Q: What surface of the target does this binder cover?

A: The target is a NifU family protein from an unclassified Campylobacter. The 78-residue minibinder lies over its N-terminal loop, the helix that follows, and the end of a later helix. Every structure and effect described here comes from prediction, with no measurement of binding behind it.

Q: The target sequence is: MMIFSDEELIEPCLNVLKSKLHILHNDGGDLEFLGVKNGVVYIKLLGACHGCAAANTTLKLGLERALKEQIDSNISLINLEGGKEAFEKL

The starting binder is: SMLPRKIAQGMIPYLRAAGLPASDKEFGEIEDLLERYFRKAENNGASMEELKAEARRLAKLALKDKKAFIAVLEKGIN

Predicted complex (target, then binder):
Amino acid sequence: MMIFSDEELIEPCLNVLKSKLHILHNDGGDLEFLGVKNGVVYIKLLGACHGCAAANTTLKLGLERALKEQIDSNISLINLEGGKEAFEKL
Amino acid sequence: SMLPRKIAQGMIPYLRAAGLPASDKEFGEIEDLLERYFRKAENNGASMEELKAEARRLAKLALKDKKAFIAVLEKGIN
């Protein structure tokens, strides 16, 4: 059951993602937060994380699990390779 | 119905992740107050959509003014 709007989910999702940034930074990666739409959190993986499909899949699943466990099980996560421009066309 | 409990349960992870300053013990107490508040509202005829809308208003209040949020819950239960 989804209670909160996309806009209301931004701050809690940012807080959860920020708590995981050290994992990405340790591997030479980073993420860009793009926004939330229809309960889906969109990010763009950057740096060392960008070029390895297997590492990206593992990282995406770990970040998604954190969002589901710490906020709402109905939240999902997408790595949107097109970034902000692609997010704005959604 | 189970709606008051489910809505109260769904609110707690949101409030915690949004940064409501509270201990784990306080979050347990808030969850109980929320369930009782929504139970009374449901008994007074509130629909699922009305309970969800109230949850969103209460969450916004909690993050703005925790004391006012608690006071609203306690008053609504009586």

What happens when binder replacements Ala18Val and Arg56Met are made together?

A: Ala18, in the binder's first helix, touches target Pro12. Arg56, in its third helix, rests against target Ile3 and Phe4 and forms a salt bridge with Glu8. The variant is far inferior by the score, and the starting binder remains the working design. The model cannot place the variant reliably. Losing the salt bridge is a plausible cause, but this pair does not separate the replacements.

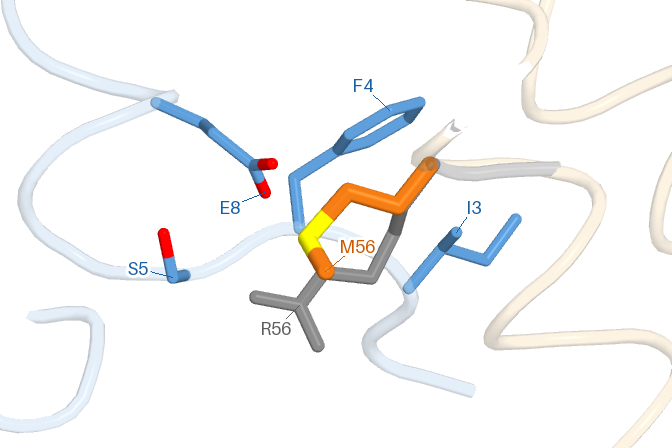
Arg56Met, laid onto the earlier design's pose, with the old side chain gray, the new one orange, and target Ile3, Phe4, Ser5 and Glu8 blue. Only one of the repeated predictions is pictured each time, with dashes for its possible hydrogen bonds; the description keeps to bonds found in a majority of the models.

Q: What about Gly10Lys?

A: Gly10, in the first helix, only grazes target Ile3 and Phe4. The replacement is predicted to improve binding and enters the working design. Lys10 lies against target Met1 and Ile3, hydrogen-bonds to the Met1 backbone and forms a salt bridge with Asp72. Binder Ile7 and Lys52 also gain contact with target Ile3. Lysine probably fills space that glycine leaves empty while bringing a positive charge to an acidic partner.

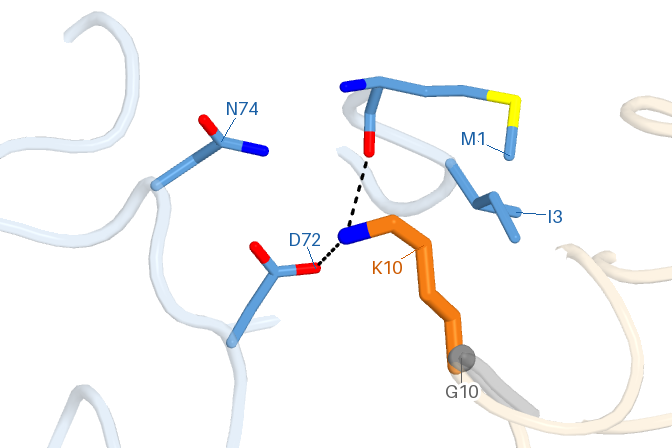
Gly10Lys beside target Met1, Ile3, Asp72 and Asn74.

Q: How does Arg56Thr fare?

A: It removes the arginine that spans target Ile3, Phe4 and Glu8. By the model, this variant is much less likely to bind, so Arg56 stays. Threonine touches only Glu8, without a salt bridge, and binder Lys52 loses contact with target Ile3. A short, neutral side chain apparently supplies neither the reach nor the charge that suits this site.

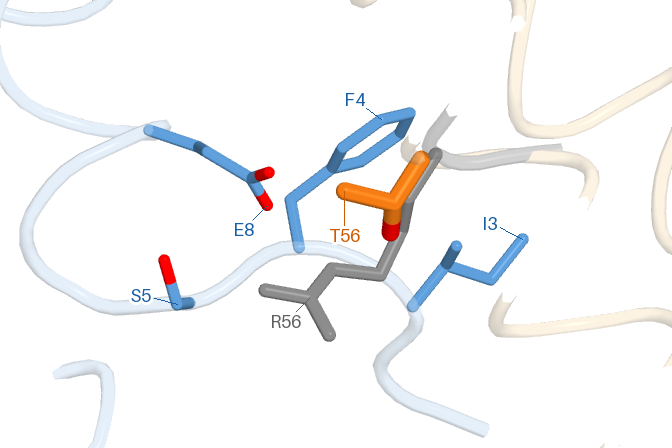
Arg56Thr with target Ile3, Phe4, Ser5 and Glu8.

Q: And Lys10Arg with Tyr14Val?

A: Lys10 links target Met1, Ile3 and Asp72. Tyr14, a helical turn along, sits against target Phe4, Glu8 and Pro12 and hydrogen-bonds to the Glu8 backbone. The pair is predicted to impair binding severely and is dropped. No dependable bound arrangement emerges. Valine lacks tyrosine's ring and hydroxyl, which may explain this, though the arginine could contribute.

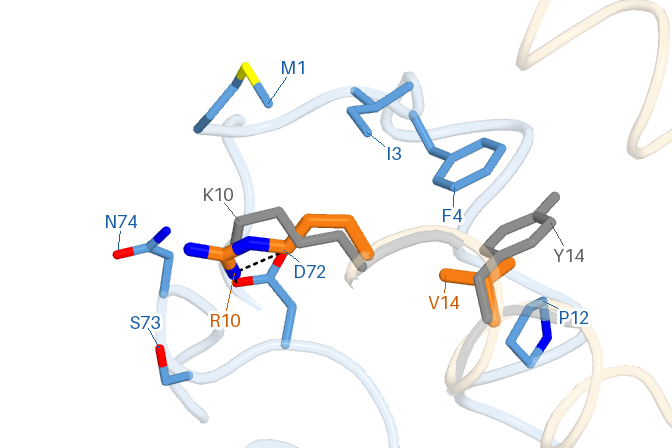
Lys10Arg and Tyr14Val near target Met1, Ile3, Phe4, Pro12 and Asp72.

Q: What does Arg56Gln do?

A: Again the arginine's contacts with target Ile3, Phe4 and Glu8 are at stake. By the score, the variant is inferior to the working design and is not kept. Gln56 hydrogen-bonds to the target's Ile3 backbone but makes no salt bridge. Binder Met11 picks up target Phe4, while binder Lys52 loses Ile3. The new contacts may compensate in part, which would explain a smaller cost than with threonine.

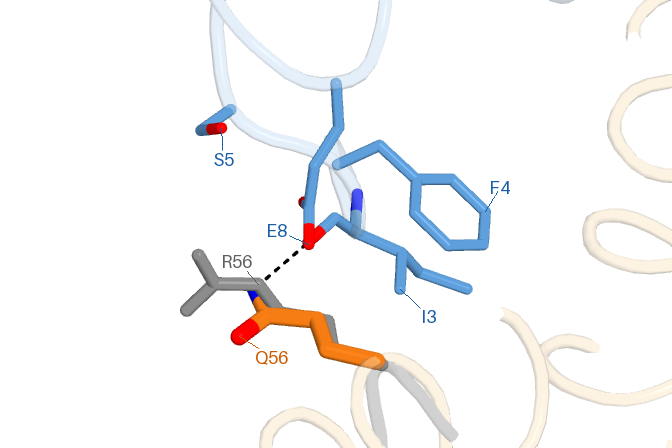
Arg56Gln with target Ile3, Phe4, Ser5 and Glu8.

Q: What comes of Lys6Ile plus Pro13Lys?

A: Both sit in the first helix, where Lys6 brushes target Met1 and Pro13 touches target Ile71. This variant is superior by the score, and both replacements join the working design. Ile6 still hardly reaches Met1, whereas Lys13 lies along target Gln70 and Ile71 and hydrogen-bonds to the Glu69 backbone. Exposed carbonyls at the end of a helix suit lysine, and removing proline may steady the binder's own helix. That points to position 13, although neither replacement is isolated here.

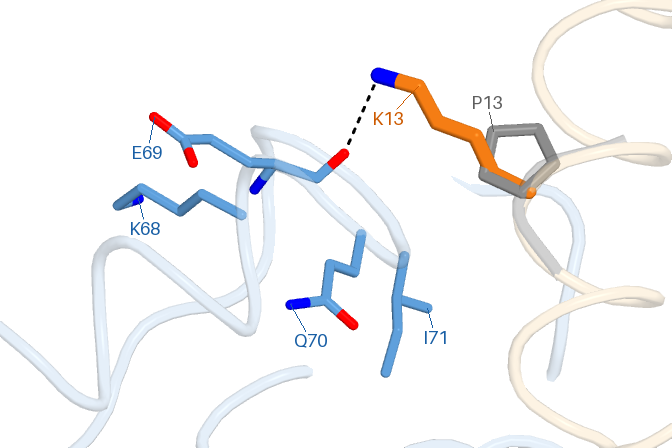
Pro13Lys beside target Lys68, Glu69, Gln70 and Ile71.

Q: How about Lys10Ile with Tyr14Phe?

A: Lys10 bonds to target Asp72 and the Met1 backbone, and Tyr14 to the Glu8 backbone. The variant is far less likely to bind, by the model, and is set aside. Ile10 touches target Ile3 and Phe4, and Phe14 touches Phe4, Glu8, Leu9 and Pro12, but those polar bonds are gone. Binder Met48 also loses its contact with target Met1. Nonpolar contact alone seems a poor substitute.

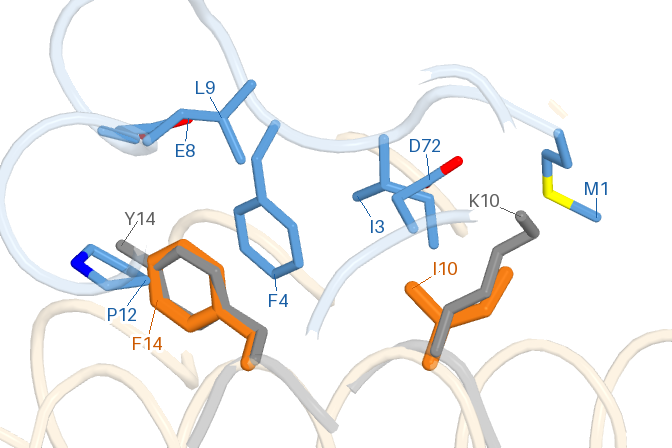
Lys10Ile and Tyr14Phe among target Met1, Ile3, Phe4, Glu8, Leu9, Pro12 and Asp72.

Q: What is the effect of Lys52Met?

A: Lys52, in the third helix, leans on target Met1 and Ile3 and hydrogen-bonds to the Met2 backbone. Predicted binding is about the same, and the working design keeps lysine. Methionine preserves the Met1 and Ile3 contacts without the hydrogen bond, suggesting that this bond adds little.

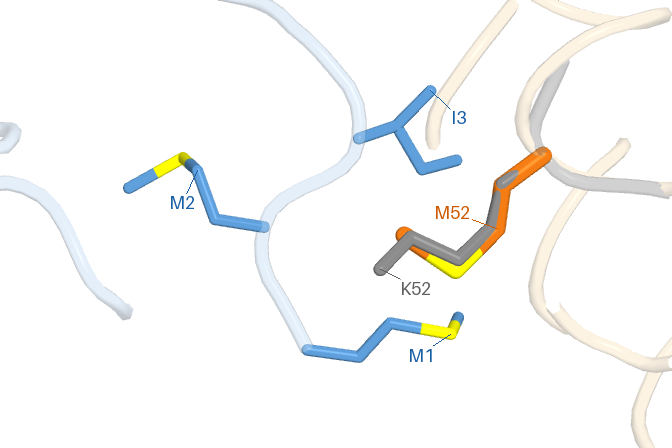
Lys52Met with target Met1, Met2 and Ile3.

Q: And Ala18Leu?

A: In the working design, Ala18 only skims target Glu11, Pro12 and Asn15. The variant is roughly level by the score, so alanine stays. Leucine settles against Glu11 and Pro12, and binder Ile6 and Lys10 fit more closely to target Met1 and Asp72, respectively. Binder Ala17 loses target Ile71, however, so the gains and the loss may cancel.

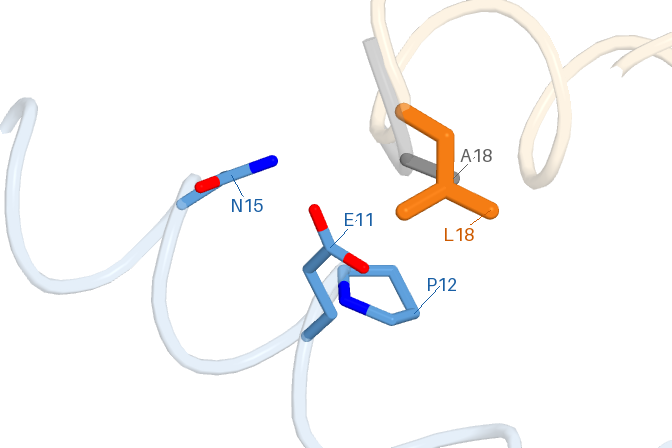
Ala18Leu beside target Glu11, Pro12 and Asn15.

Q: What happens with Ile6Ala?

A: Ile6 has only glancing contact with target Met1. By the model, the variant is about as likely to bind, and Ile6 is retained. Alanine is similarly peripheral, while binder Ile7 gains contact with Met1 and binder Met48 loses it. This supports the inference that Pro13Lys accounts for the earlier gain.

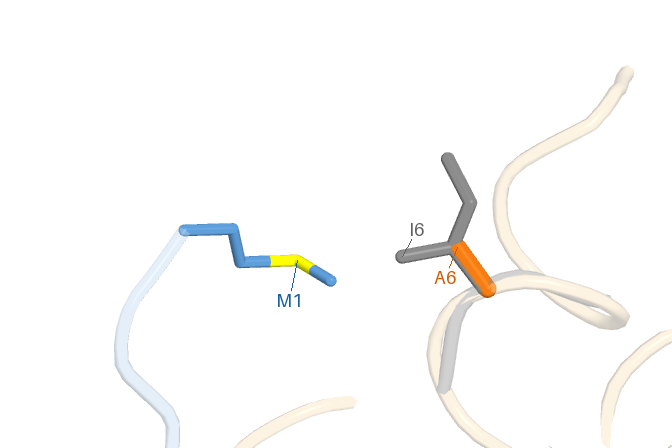
Ile6Ala near target Met1.

Q: What about Ala18Val with Lys52Ile?

A: Ala18 is at the fringe of target Glu11, Pro12 and Asn15, and Lys52 meets Met1, Ile3 and the Met2 backbone. The score shows little difference, and neither replacement is adopted. Val18 touches Pro12, and Ile52 keeps Met1 and Ile3 without the hydrogen bond. Since valine is tolerated here, Arg56Met looks the likelier cause of the first variant's decline, though the surrounding sequence differs.

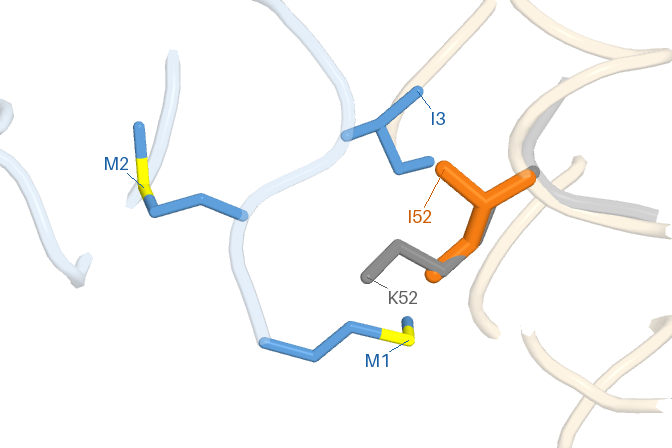
Lys52Ile with target Met1, Met2 and Ile3.

Q: How does Lys10Arg do alongside Tyr14Phe?

A: Lys10 engages target Met1, Ile3 and Asp72, while Tyr14 covers Phe4, Glu8 and Pro12. The pair is predicted to impair binding and is not carried forward. Arg10 keeps the Met1 backbone bond and the Asp72 salt bridge, and rests on Ile3 and Asp72. Phe14 keeps the ring contacts but loses the Glu8 backbone bond, so the missing hydroxyl is a reasonable suspect. The loss is milder than with Ile10 beside the same Phe14, suggesting that position 10 favors a positively charged hydrogen-bond donor.

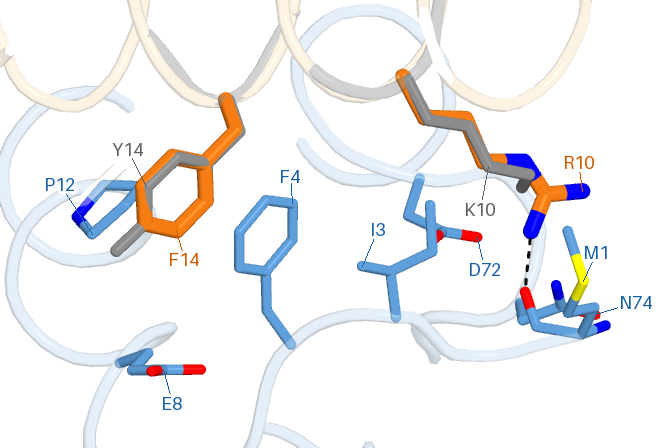
Lys10Arg and Tyr14Phe among target Met1, Ile3, Phe4, Glu8, Pro12 and Asp72.

Q: And Gln9Asp with Tyr37Phe?

A: Neither Gln9, in the first helix, nor Tyr37, in the second, contacts the target consistently. Predicted binding is essentially unchanged, and the working design stands. The new residues make no lasting contact either, which probably explains the result.

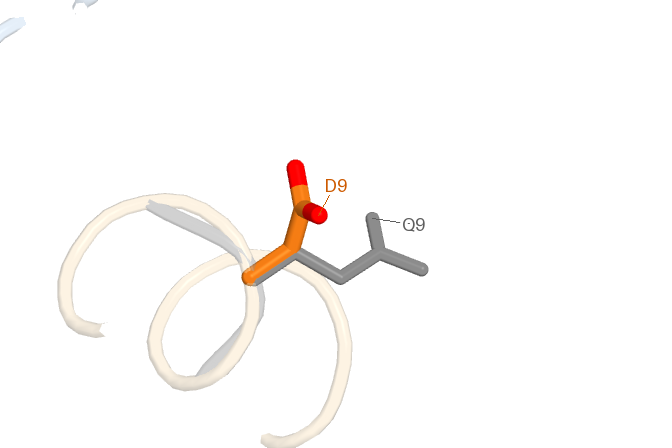
Gln9Asp, with no target residue near enough to draw.

Q: What follows from Lys10Arg plus Ala17Phe?

A: Lys10 holds target Met1, Ile3 and Asp72. Ala17, in the first helix, nestles against target Pro12 and Ile71, and its backbone hydrogen-bonds to Asn15. This variant is far inferior by the score and is discarded. Arg10 retains lysine's polar bonds, and Phe17 keeps alanine's contacts while adding target Asn15, Val16 and Gln70 as packing partners. The contacts alone do not explain the drop. The ring may crowd a snug site, but its effect cannot be separated from the arginine's.

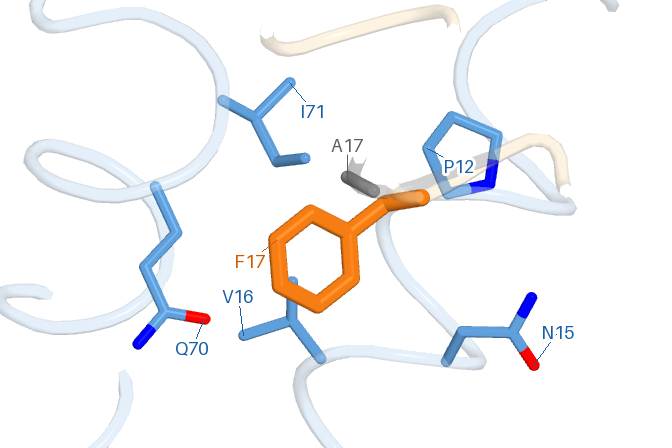
Ala17Phe beside target Pro12, Asn15, Val16, Gln70 and Ile71.

Q: How about Ile7Val with Gly19Ala?

A: Ile7, in the first helix, touches target Ile3, and Gly19, in a loop, scarcely reaches target Asn15. The variant is comparable by the score, and neither replacement is kept. Val7 still meets Ile3 and Ala19 remains marginal, so the interface seems little disturbed.

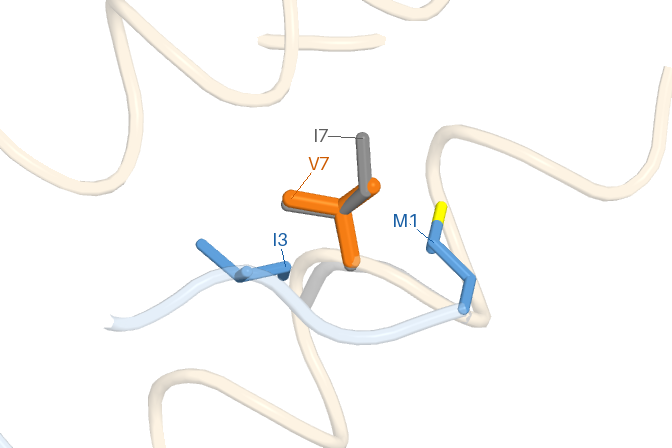
Ile7Val near target Met1 and Ile3.

Q: What does Tyr14Met do?

A: Tyr14 lies across target Phe4, Glu8 and Pro12, bonded to the Glu8 backbone. By the model, the variant is less likely to bind, so tyrosine stays. Methionine reaches Phe4 and Pro12 but loses both the contact and the bond with Glu8. This single replacement suggests that tyrosine offers more than hydrophobic bulk.

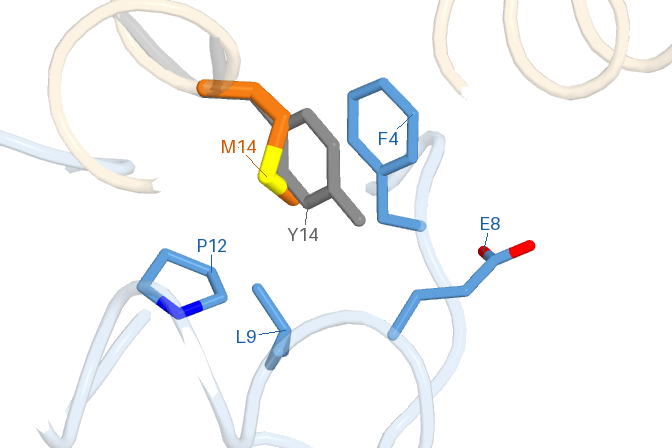
Tyr14Met with target Phe4, Glu8, Leu9 and Pro12.

Q: And Met11Val with Tyr14Arg?

A: Met11, in the first helix, lightly brushes target Phe4, while Tyr14 covers Phe4, Glu8 and Pro12. Together the replacements are predicted to impair binding greatly, and neither is retained. The model finds no trustworthy placement, leaving no contacts to interpret. Arginine may suit the largely nonpolar patch poorly, and valine may weaken the helix.

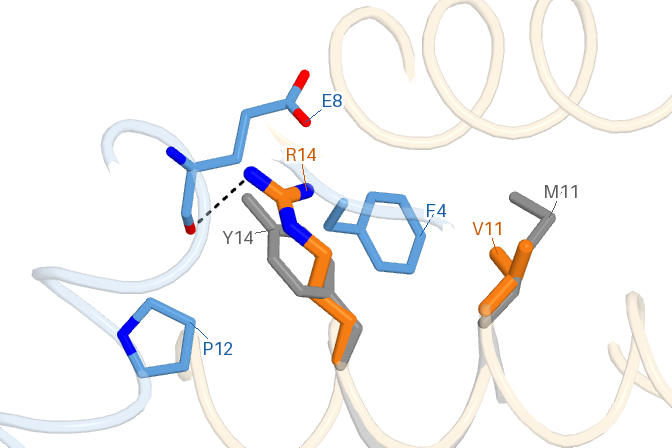
Tyr14Arg and Met11Val near target Phe4, Glu8 and Pro12.

Q: Which design is best overall?

A: The one carrying Lys6Ile, Gly10Lys and Pro13Lys. It is far superior to the starting binder by the score, and its interface is predicted with confidence.

Its sequence is: SMLPRIIAQKMIKYLRAAGLPASDKEFGEIEDLLERYFRKAENNGASMEELKAEARRLAKLALKDKKAFIAVLEKGIN

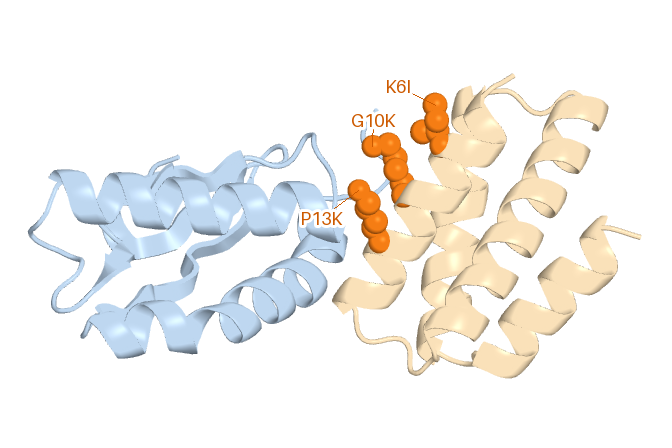
The whole final complex, with the target pale blue, the binder pale orange, and side chains that differ from the start as orange spheres.

Q: What does this target want from a binder?

A: The predictions favor nonpolar cover over target Met1, Ile3, Phe4, Pro12 and Ile71, secured by well-placed polar bonds. On the binder, that means lysine at 10 reaching target Asp72 and the Met1 backbone, tyrosine at 14 offering both ring and hydroxyl, and arginine at 56 pairing with target Glu8. They probably also favor lysine at 13, bonded to the target's Glu69 backbone, and a small residue at 17.

Binder Ile7, Met48, Lys52 and Ala59 complete the cover of the target's N-terminal loop, with position 52 also accepting methionine or isoleucine. The replacements tried at 6, 7, 9, 18, 19 and 37 appear to matter little. The predictions argue against shortening or neutralizing Arg56, replacing Tyr14, trading the polar bonds at 10 and 14 for purely nonpolar contact and, less certainly, putting a bulky ring at 17.